A binder for this lipocalin family protein from Tenacibaculum had to complement a chemically mixed surface. Across the strands and loops of the site, a cluster of acidic side chains shared space with lysines, asparagines and hydrophobic residues. Covering such a surface strips water from charged and polar groups, a cost that new interactions must repay. Nothing here was measured in a laboratory: both the structures and the effect of each mutation were computed.

The target sequence was: MKKIFLLLTVTLCSISCSPINDELPKEKEDINPTEDIILGTWKLSQQNGQAITDTCEKKDTYTFKEDGSYTIDDYSNQTGTCIKDEKNSYKGYWLNNNNNTYNLKKHGFTGPGADLNIEFSDNKQELTFSNNKLTYKKQ

The starting binder, 64 residues long, was: QQEQDDREERRGRRSAMSAAMNGDFDTAEKYLAYLEKNPTDERSRRNIASSREAIEKHYKLLYN

This is the structural model for those sequences.
């Protein structure tokens, strides 16, 4: 599974660094441009188009940044007080695949990220992850 | 009541995908199996199935 990747990163990567200077850098104009619709801060608002009413859960936040990074800040009231859920909060890297999917990768993972279908509302104020039917509202 | 069960399911579906995104499909399967045994309604069953499909697609990307 990872044998080919590991070999490539250890021995061939230093010799194969030439491919990174191809004359076709970012044929897709800045894959993570400053103009991407996904940029900004988005808070959980709906499931299957129905409003979520739990005020603690609605603090759950995706933040996508111009440098290609993102964060997830989740919240839990299991303790009786709404506090950040560090176990379920993390960061990573995003890339627009330009086919209605985004590649999201967790920080520290060495394999390819997951391609996720993300749909935006007509007014671009809501994004929905098709895989879990959760909708986030732009802040 | 229903909202609490829905919240746990939403968290479970996200946790399954998060584990899969880190390549931990054993953990992702644990979350999915629990959810599939404890759906809250028919919409819940469909949402869980959608999550499993997405996780299986990611597995194929990594290992096929």
């Amino acid at each position: 599974m990872k044998k080919i990747f590991l070999l490539l990163t250890v021995t061939l990567c230093s010799i194969s660094c030439s491919p990174i200077n191809d004359e076709l850098p970012k044929e897709k104009e800045d894959i993570n441009p400053t103009e991407d619709i996904i940029l900004g801060t988005w808070k959980l608002s709906q499931q299957n188009g129905q409003a979520i009413t739990d005020t603690c859960e609605k603090k759950d936040t995706y933040t996508f940044k111009e440098d290609g990074s993102y964060t997830i800040d989740d919240y839990s009231n299991q303790t009786g007080t709404c506090i950040k859920d560090e176990k379920n909060s993390y960061k990573g890297y995003w890339l627009n695949n330009n086919n209605n999917t985004y590649n999201l990768k967790k920080h520290g993972f060495t394999g390819p990220g997951a391609d996720l279908n993300i749909e935006f509302s007509d007014n671009k104020q809501e994004l929905t992850f098709s895989n879990n039917k959760l909708t986030y509202k732009k802040q | 009541q229903q909202e609490q069960d829905d919240r746990e399911e939403r968290r479970g579906r996200r946790s399954a995908m998060s584990a899969a995104m880190n390549g931990d499909f054993d953990t992702a399967e644990k979350y999915l199996a629990y959810l599939e045994k404890n759906p809250t309604d028919e919409r819940s069953r469909r949402n869980i199935a959608s999550s499993r499909e997405a996780i299986e697609k990611h597995y194929k990307l990594l290992y096929n």

The binder met the target through its first and third helices. On helix 1, Arg7, Arg10, Arg11 and Arg14 faced the target's acidic cluster of Asp54, Glu57, Asp60, Asp74 and Asp85, while Met21 rested against target Leu104 and Lys106. Helix 3 ran past the target loops bearing Asn48, Asn131 and Pro112. Each round made one mutation in the baseline, the best design up to that point, and was judged against it.

Round 1 made R43Q, which was predicted to be beneficial. Arg43, on binder helix 3, had leaned on target Asn48 and formed a hydrogen bond with target Gln50. The shorter, uncharged glutamine stayed against Asn48 but gave up the hydrogen bond, so the contacts alone did not explain the gain. R43Q entered the baseline.

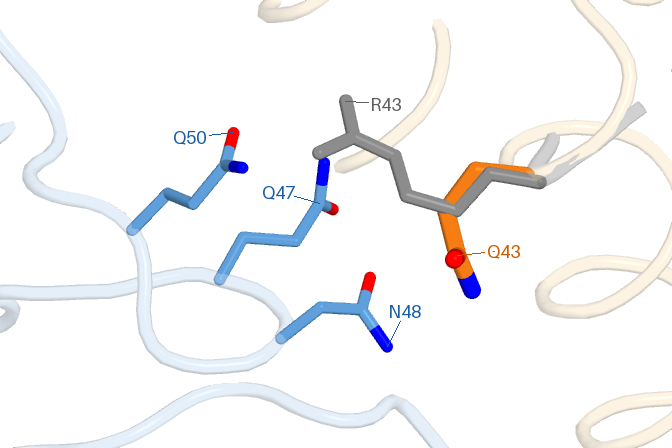
R43Q is shown with the old side chain in gray, the new one in orange, and target Gln47, Asn48 and Gln50 in blue. These views use one predicted model apiece and draw its polar contacts as dashes; the description keeps to bonds found in a majority of the models.

In round 2, L62Y ranked far worse and was dropped. Near the end of helix 3, binder Leu62 had made hydrophobic contact with target Phe109 and Pro112. The tyrosine variant could not be placed reliably on the target, leaving no new contacts to inspect. Possibly a rigid ring tipped with a hydroxyl was too large or too polar for the space that leucine filled.

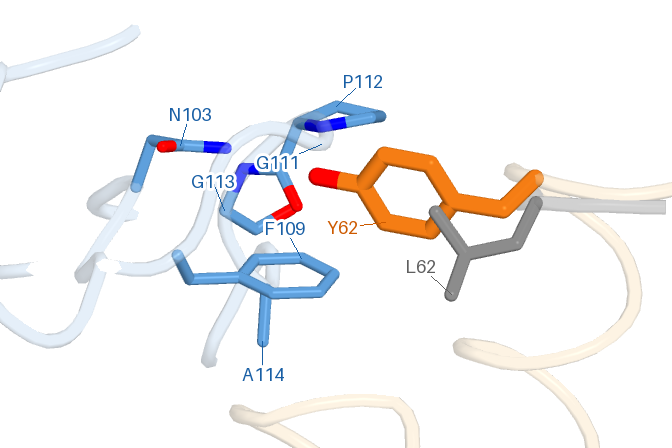
The L62Y variant is laid onto the earlier design's pose, near target Phe109, Pro112 and Ala114.

With R7F in round 3, predicted binding was greatly reduced, and the baseline stood. Arg7 on binder helix 1 had lain against target Glu57 and hydrogen-bonded to target Asn77. The variant's binding geometry was uncertain, but phenylalanine has neither a positive charge nor a side-chain hydrogen-bond donor, which probably made it a poor partner for this acidic, polar patch.

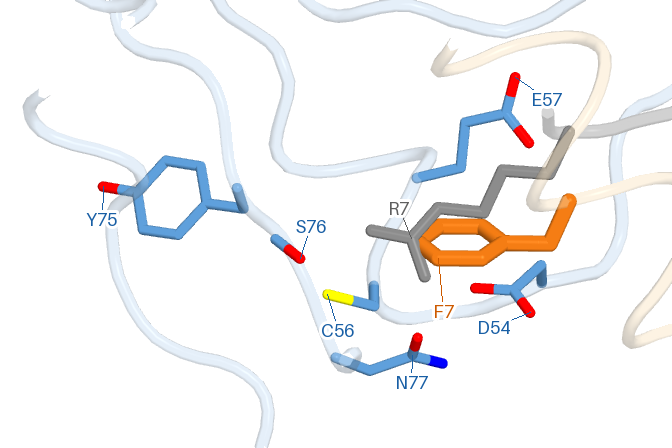
R7F appears beside target Asp54, Glu57 and Asn77.

Round 4 introduced G23W, which was predicted to be strongly deleterious. Gly23, in the binder loop after helix 1, had only grazed target Phe109, and no dependable complex emerged with tryptophan there. The indole may have lacked room, or the loop may have needed backbone angles that glycine adopts more easily than other residues. Glycine was retained.

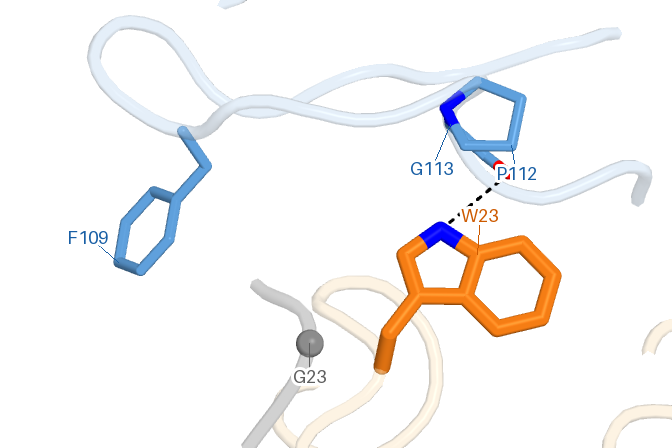
G23W is drawn with target Phe109, Pro112 and Gly113.

R7D, in round 5, ranked far lower and was discarded. It removed the binder arginine that had touched target Glu57 and Asn77, and the resulting arrangement was too uncertain to interpret. A carboxylate near target Asp54 and Glu57 would be expected to meet repulsion. Together with R7F, this suggested a preference for a long, positive hydrogen-bond donor at this position.

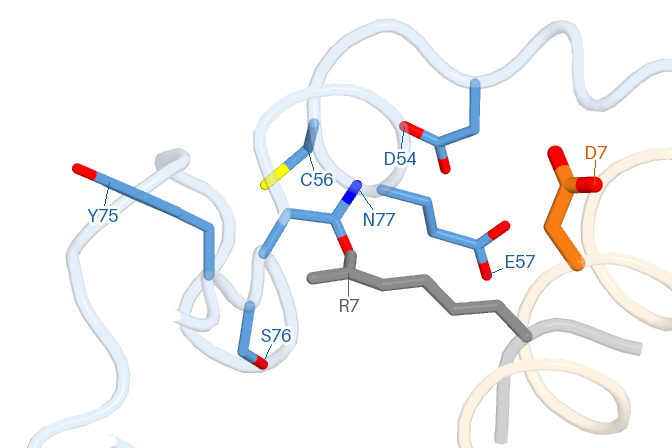
R7D is shown among target Asp54, Glu57, Tyr75 and Asn77.

Round 6 tested N22D, and predicted binding was improved. Asn22, at the end of binder helix 1, had made only glancing contact with target Lys106 and Phe109. Aspartate settled against Lys106 and formed a salt bridge with it. Because asparagine and aspartate are nearly the same size and shape, the added charge was the likely source of the gain. N22D was carried forward with R43Q.

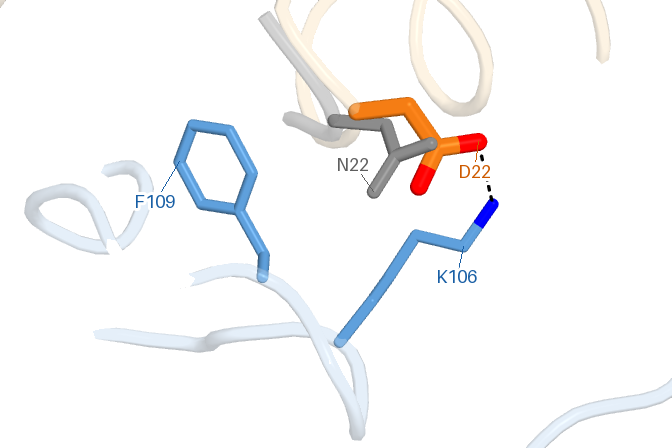
N22D is seen next to target Lys106 and Phe109.

The Q43Y variant of round 7 ranked lower, so Gln43 stayed. Tyrosine rested on target Asn48, as glutamine had. Elsewhere, binder Asn47 gained contact with target Lys133, and binder Ser51 gained a hydrogen bond to the backbone of target Asn131, so the contacts gave no clear reason for the decline. Since glutamine outranked both arginine and tyrosine, a less bulky side chain may have suited this position.

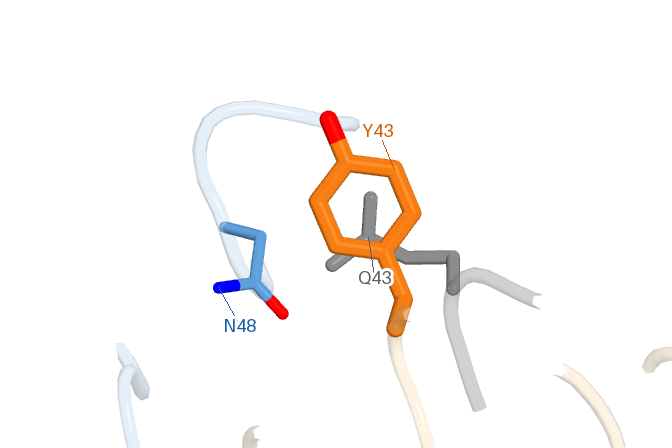
Q43Y is pictured with target Asn48.

In round 8, L61K ranked higher. Leu61 on binder helix 3 had scarcely reached target Gly113 and Asp115. Lysine donated a hydrogen bond to the Gly113 backbone and made a salt bridge with Asp115, apparently using polar partners that a hydrocarbon side chain could not. Farther away, binder Met17 came against target Leu116, and binder Ser51 gained a hydrogen bond to the backbone of target Asn131, which may also have helped. L61K joined the baseline.

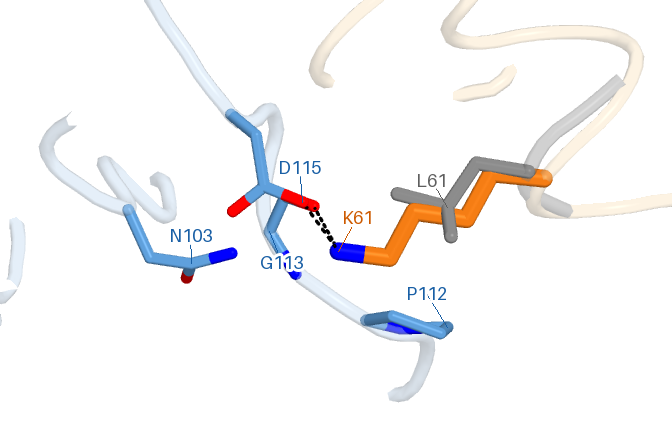
L61K is shown alongside target Pro112, Gly113 and Asp115.

Round 9 made N47K, and predicted binding was sharply reduced. The binder's Asn47, on helix 3, had hydrogen-bonded to target Asn48 and lain against target Lys133. No trustworthy placement was found for the variant. A longer, positive side chain could plausibly have disrupted the hydrogen bond while repelling Lys133. The asparagine was kept.

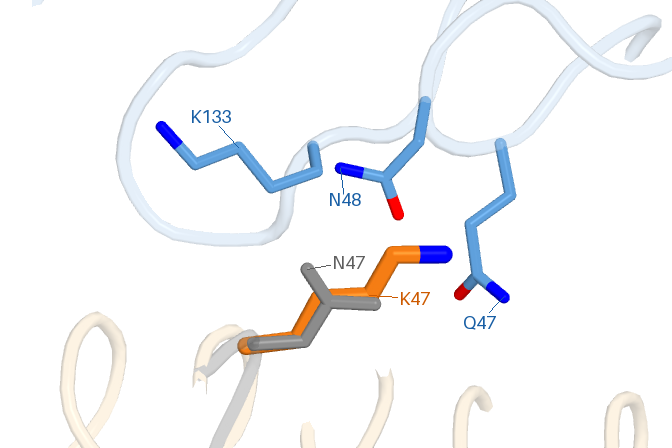
The N47K variant is superimposed on the earlier design's pose, with target Gln47, Asn48 and Lys133.

R10V was predicted to be highly deleterious in round 10 and was set aside. Arg10 on binder helix 1 had played a double role, packing against target Gln47, Ile52, Glu57 and Leu134 while pairing its charge with Glu57. How the valine variant would sit remained unclear, but a short, branched hydrocarbon could supply neither that reach nor that charge.

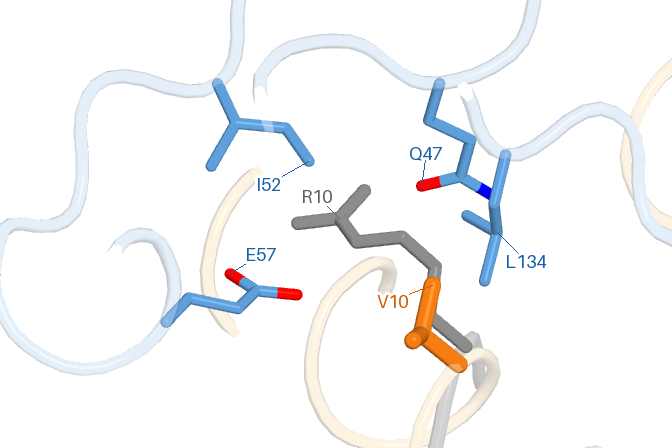
R10V is drawn among target Gln47, Ile52, Glu57 and Leu134.

In round 11, R14N ranked worse. One turn farther along binder helix 1, Arg14 had formed a salt bridge with Asp74, touched Leu134 and hydrogen-bonded to Tyr136, all on the target. Asparagine instead made a hydrogen bond to target Asn132, which seemingly did not make up for the lost ion pair and packing. Arg14 remained in the baseline.

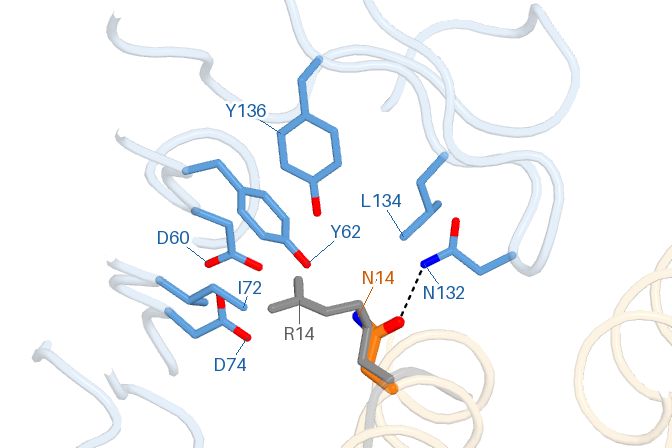
R14N appears with target Asp74, Asn132, Leu134 and Tyr136.

Round 12 tested R10N, which ranked far lower and was not adopted. The variant gave no reliable complex to compare with binder Arg10's salt bridge to target Glu57 and its surrounding packing. As asparagine is polar but short and neutral, the result suggested that polarity alone could not stand in for arginine.

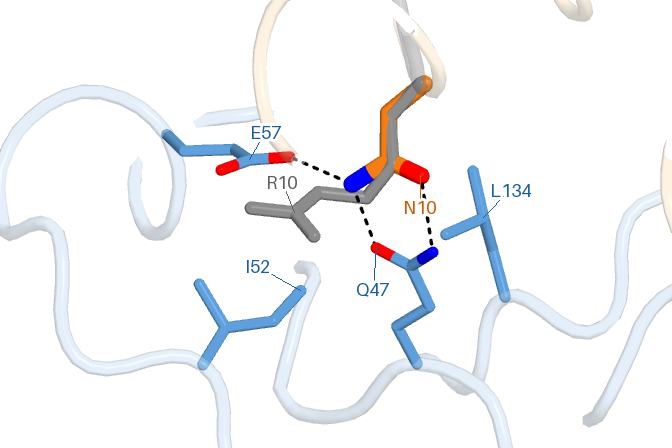
R10N is shown near target Gln47, Ile52, Glu57 and Leu134.

R13L, in round 13, was predicted to be beneficial. Arg13 on binder helix 1 had hydrogen-bonded to target Gln47 and the backbone of target Asn132, whereas leucine simply packed against Asn132. Gln47 found new hydrogen-bond partners in binder Glu9 and Arg10, and binder Glu3 now lay near the like charge of target Glu57 instead of Asp54. Leucine may thus have added packing at little cost, because its neighbors took over part of the polar work. R13L was carried forward.

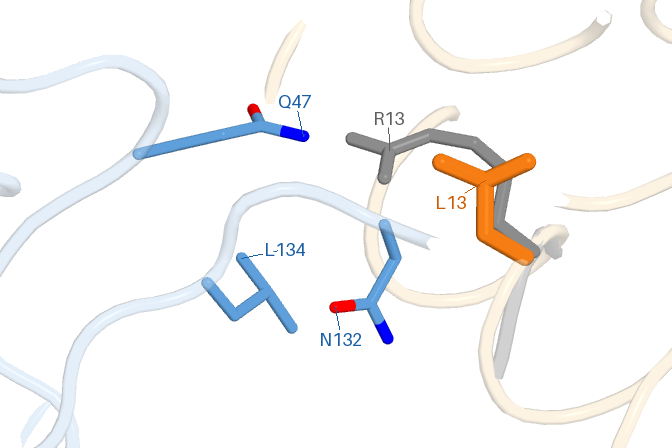
R13L is pictured beside target Gln47, Asn132 and Leu134.

With M21V in round 14, predicted binding was greatly reduced. Binder Met21 had reached from helix 1 to target Leu104 and Lys106. Valine touched target Lys105 and Lys106 but no longer Leu104. The hydrogen bond from binder Ser15 to target Asn88 also disappeared, as did the salt bridge from binder Asp22 to Lys106. Methionine's long, flexible side chain probably helped seat this end of the helix, and it was retained.

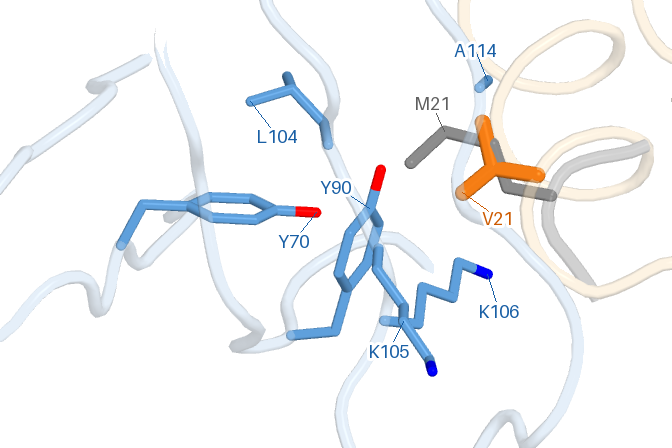
M21V is seen with target Leu104, Lys105 and Lys106.

Round 15 introduced R10T, which ranked lower, leaving the baseline as it was. Threonine preserved binder Arg10's hydrogen bond to target Gln47 and its contact with target Leu134, but lost target Ile52 and Glu57, including the salt bridge. Binder Gln43 gained a hydrogen bond to target Asn48, and binder Glu3 was no longer close to Glu57, yet these changes apparently did not compensate. The penalty was milder than for valine or asparagine, although those had been tested on an earlier baseline.

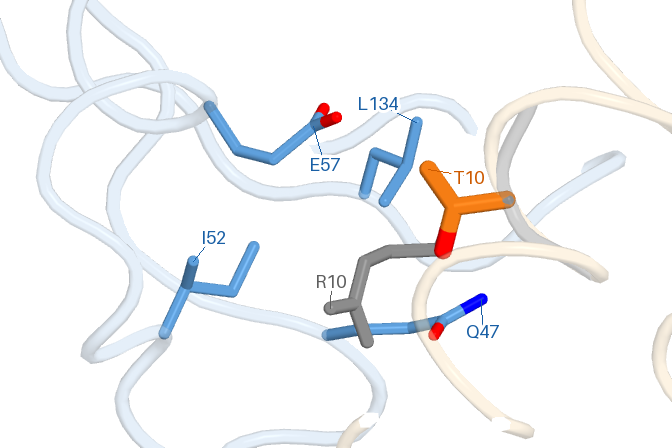
R10T is drawn beside target Gln47, Ile52, Glu57 and Leu134.

In round 16, D22F was predicted to be deleterious. Phenylalanine spread over target Lys106, Gly108 and Phe109, but forfeited the salt bridge between binder Asp22 and Lys106. Aspartate had now outranked both a neutral residue of similar shape and a larger aromatic one, implying that charge mattered more here than contact area. Asp22 was kept.

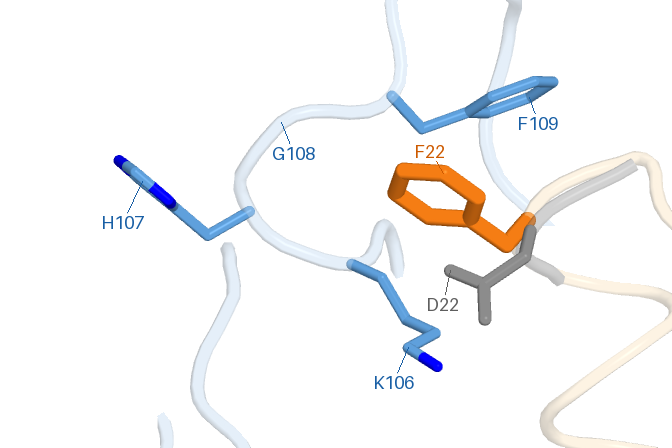
D22F is shown next to target Lys106, Gly108 and Phe109.

Round 17 made E3Q, and predicted binding was essentially unchanged. Glu3, near the start of binder helix 1, had sat close to the like charge of target Glu57. Glutamine removed that pairing and hydrogen-bonded to target Thr53, while binder Ser15 lost its hydrogen bond to target Asn88. These effects may have offset one another, or each may have been small. The baseline kept Glu3.

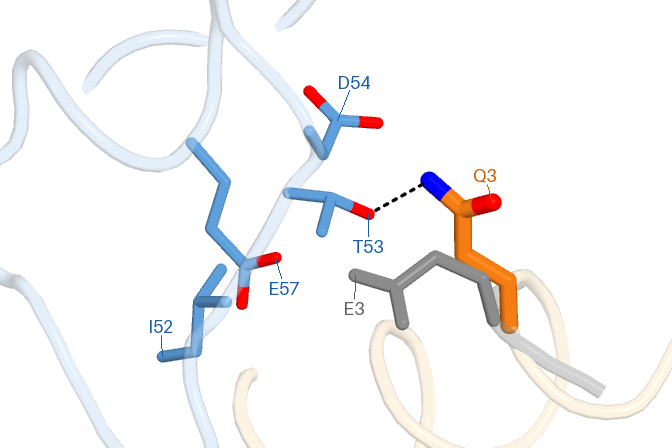
E3Q appears with target Thr53, Asp54 and Glu57.

The best design in the series carried R13L+N22D+R43Q+L61K. It ranked far better than the starting binder, and its interface was predicted with confidence.

Its sequence was: QQEQDDREERRGLRSAMSAAMDGDFDTAEKYLAYLEKNPTDEQSRRNIASSREAIEKHYKKLYN

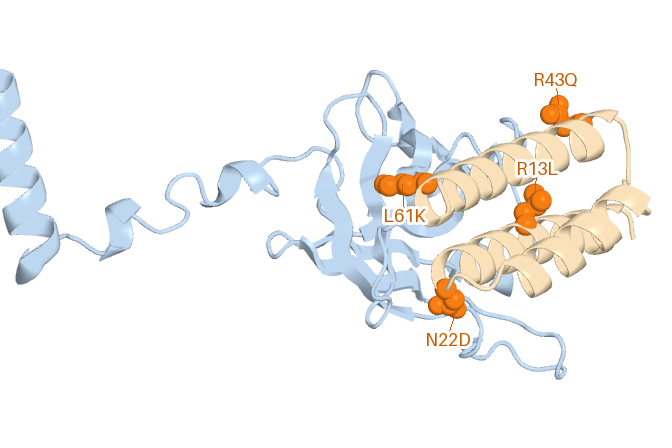
The whole final complex is shown with the target in pale blue, the binder in pale orange, and the side chains that differ from the start as orange spheres.

Taken together, the predictions favored a binder that matched the target's charges locally. On helix 1, this meant arginines at positions 7, 10 and 14, facing the acidic region around target Asp54, Glu57 and Asp74. Binder Arg11 also formed a salt bridge there, though it was never varied. Farther along, the preferred residues were a leucine at 13 against target Asn132, a long hydrophobic methionine at 21 reaching target Leu104, and an aspartate at 22 opposite target Lys106. On helix 3, the predictions favored neutral amides at 43 and 47 beside target Asn48, a lysine at 61 for target Asp115, and a leucine at 62 against target Phe109 and Pro112.

The predictions weighed against replacing binder Arg7, Arg10 or Arg14 with side chains lacking their reach and charge, shortening Met21 to valine, or placing a lysine at position 47 next to target Lys133. They also disfavored added aromatic bulk, which ranked lower wherever it was tried, at binder positions 7, 22, 23, 43 and 62.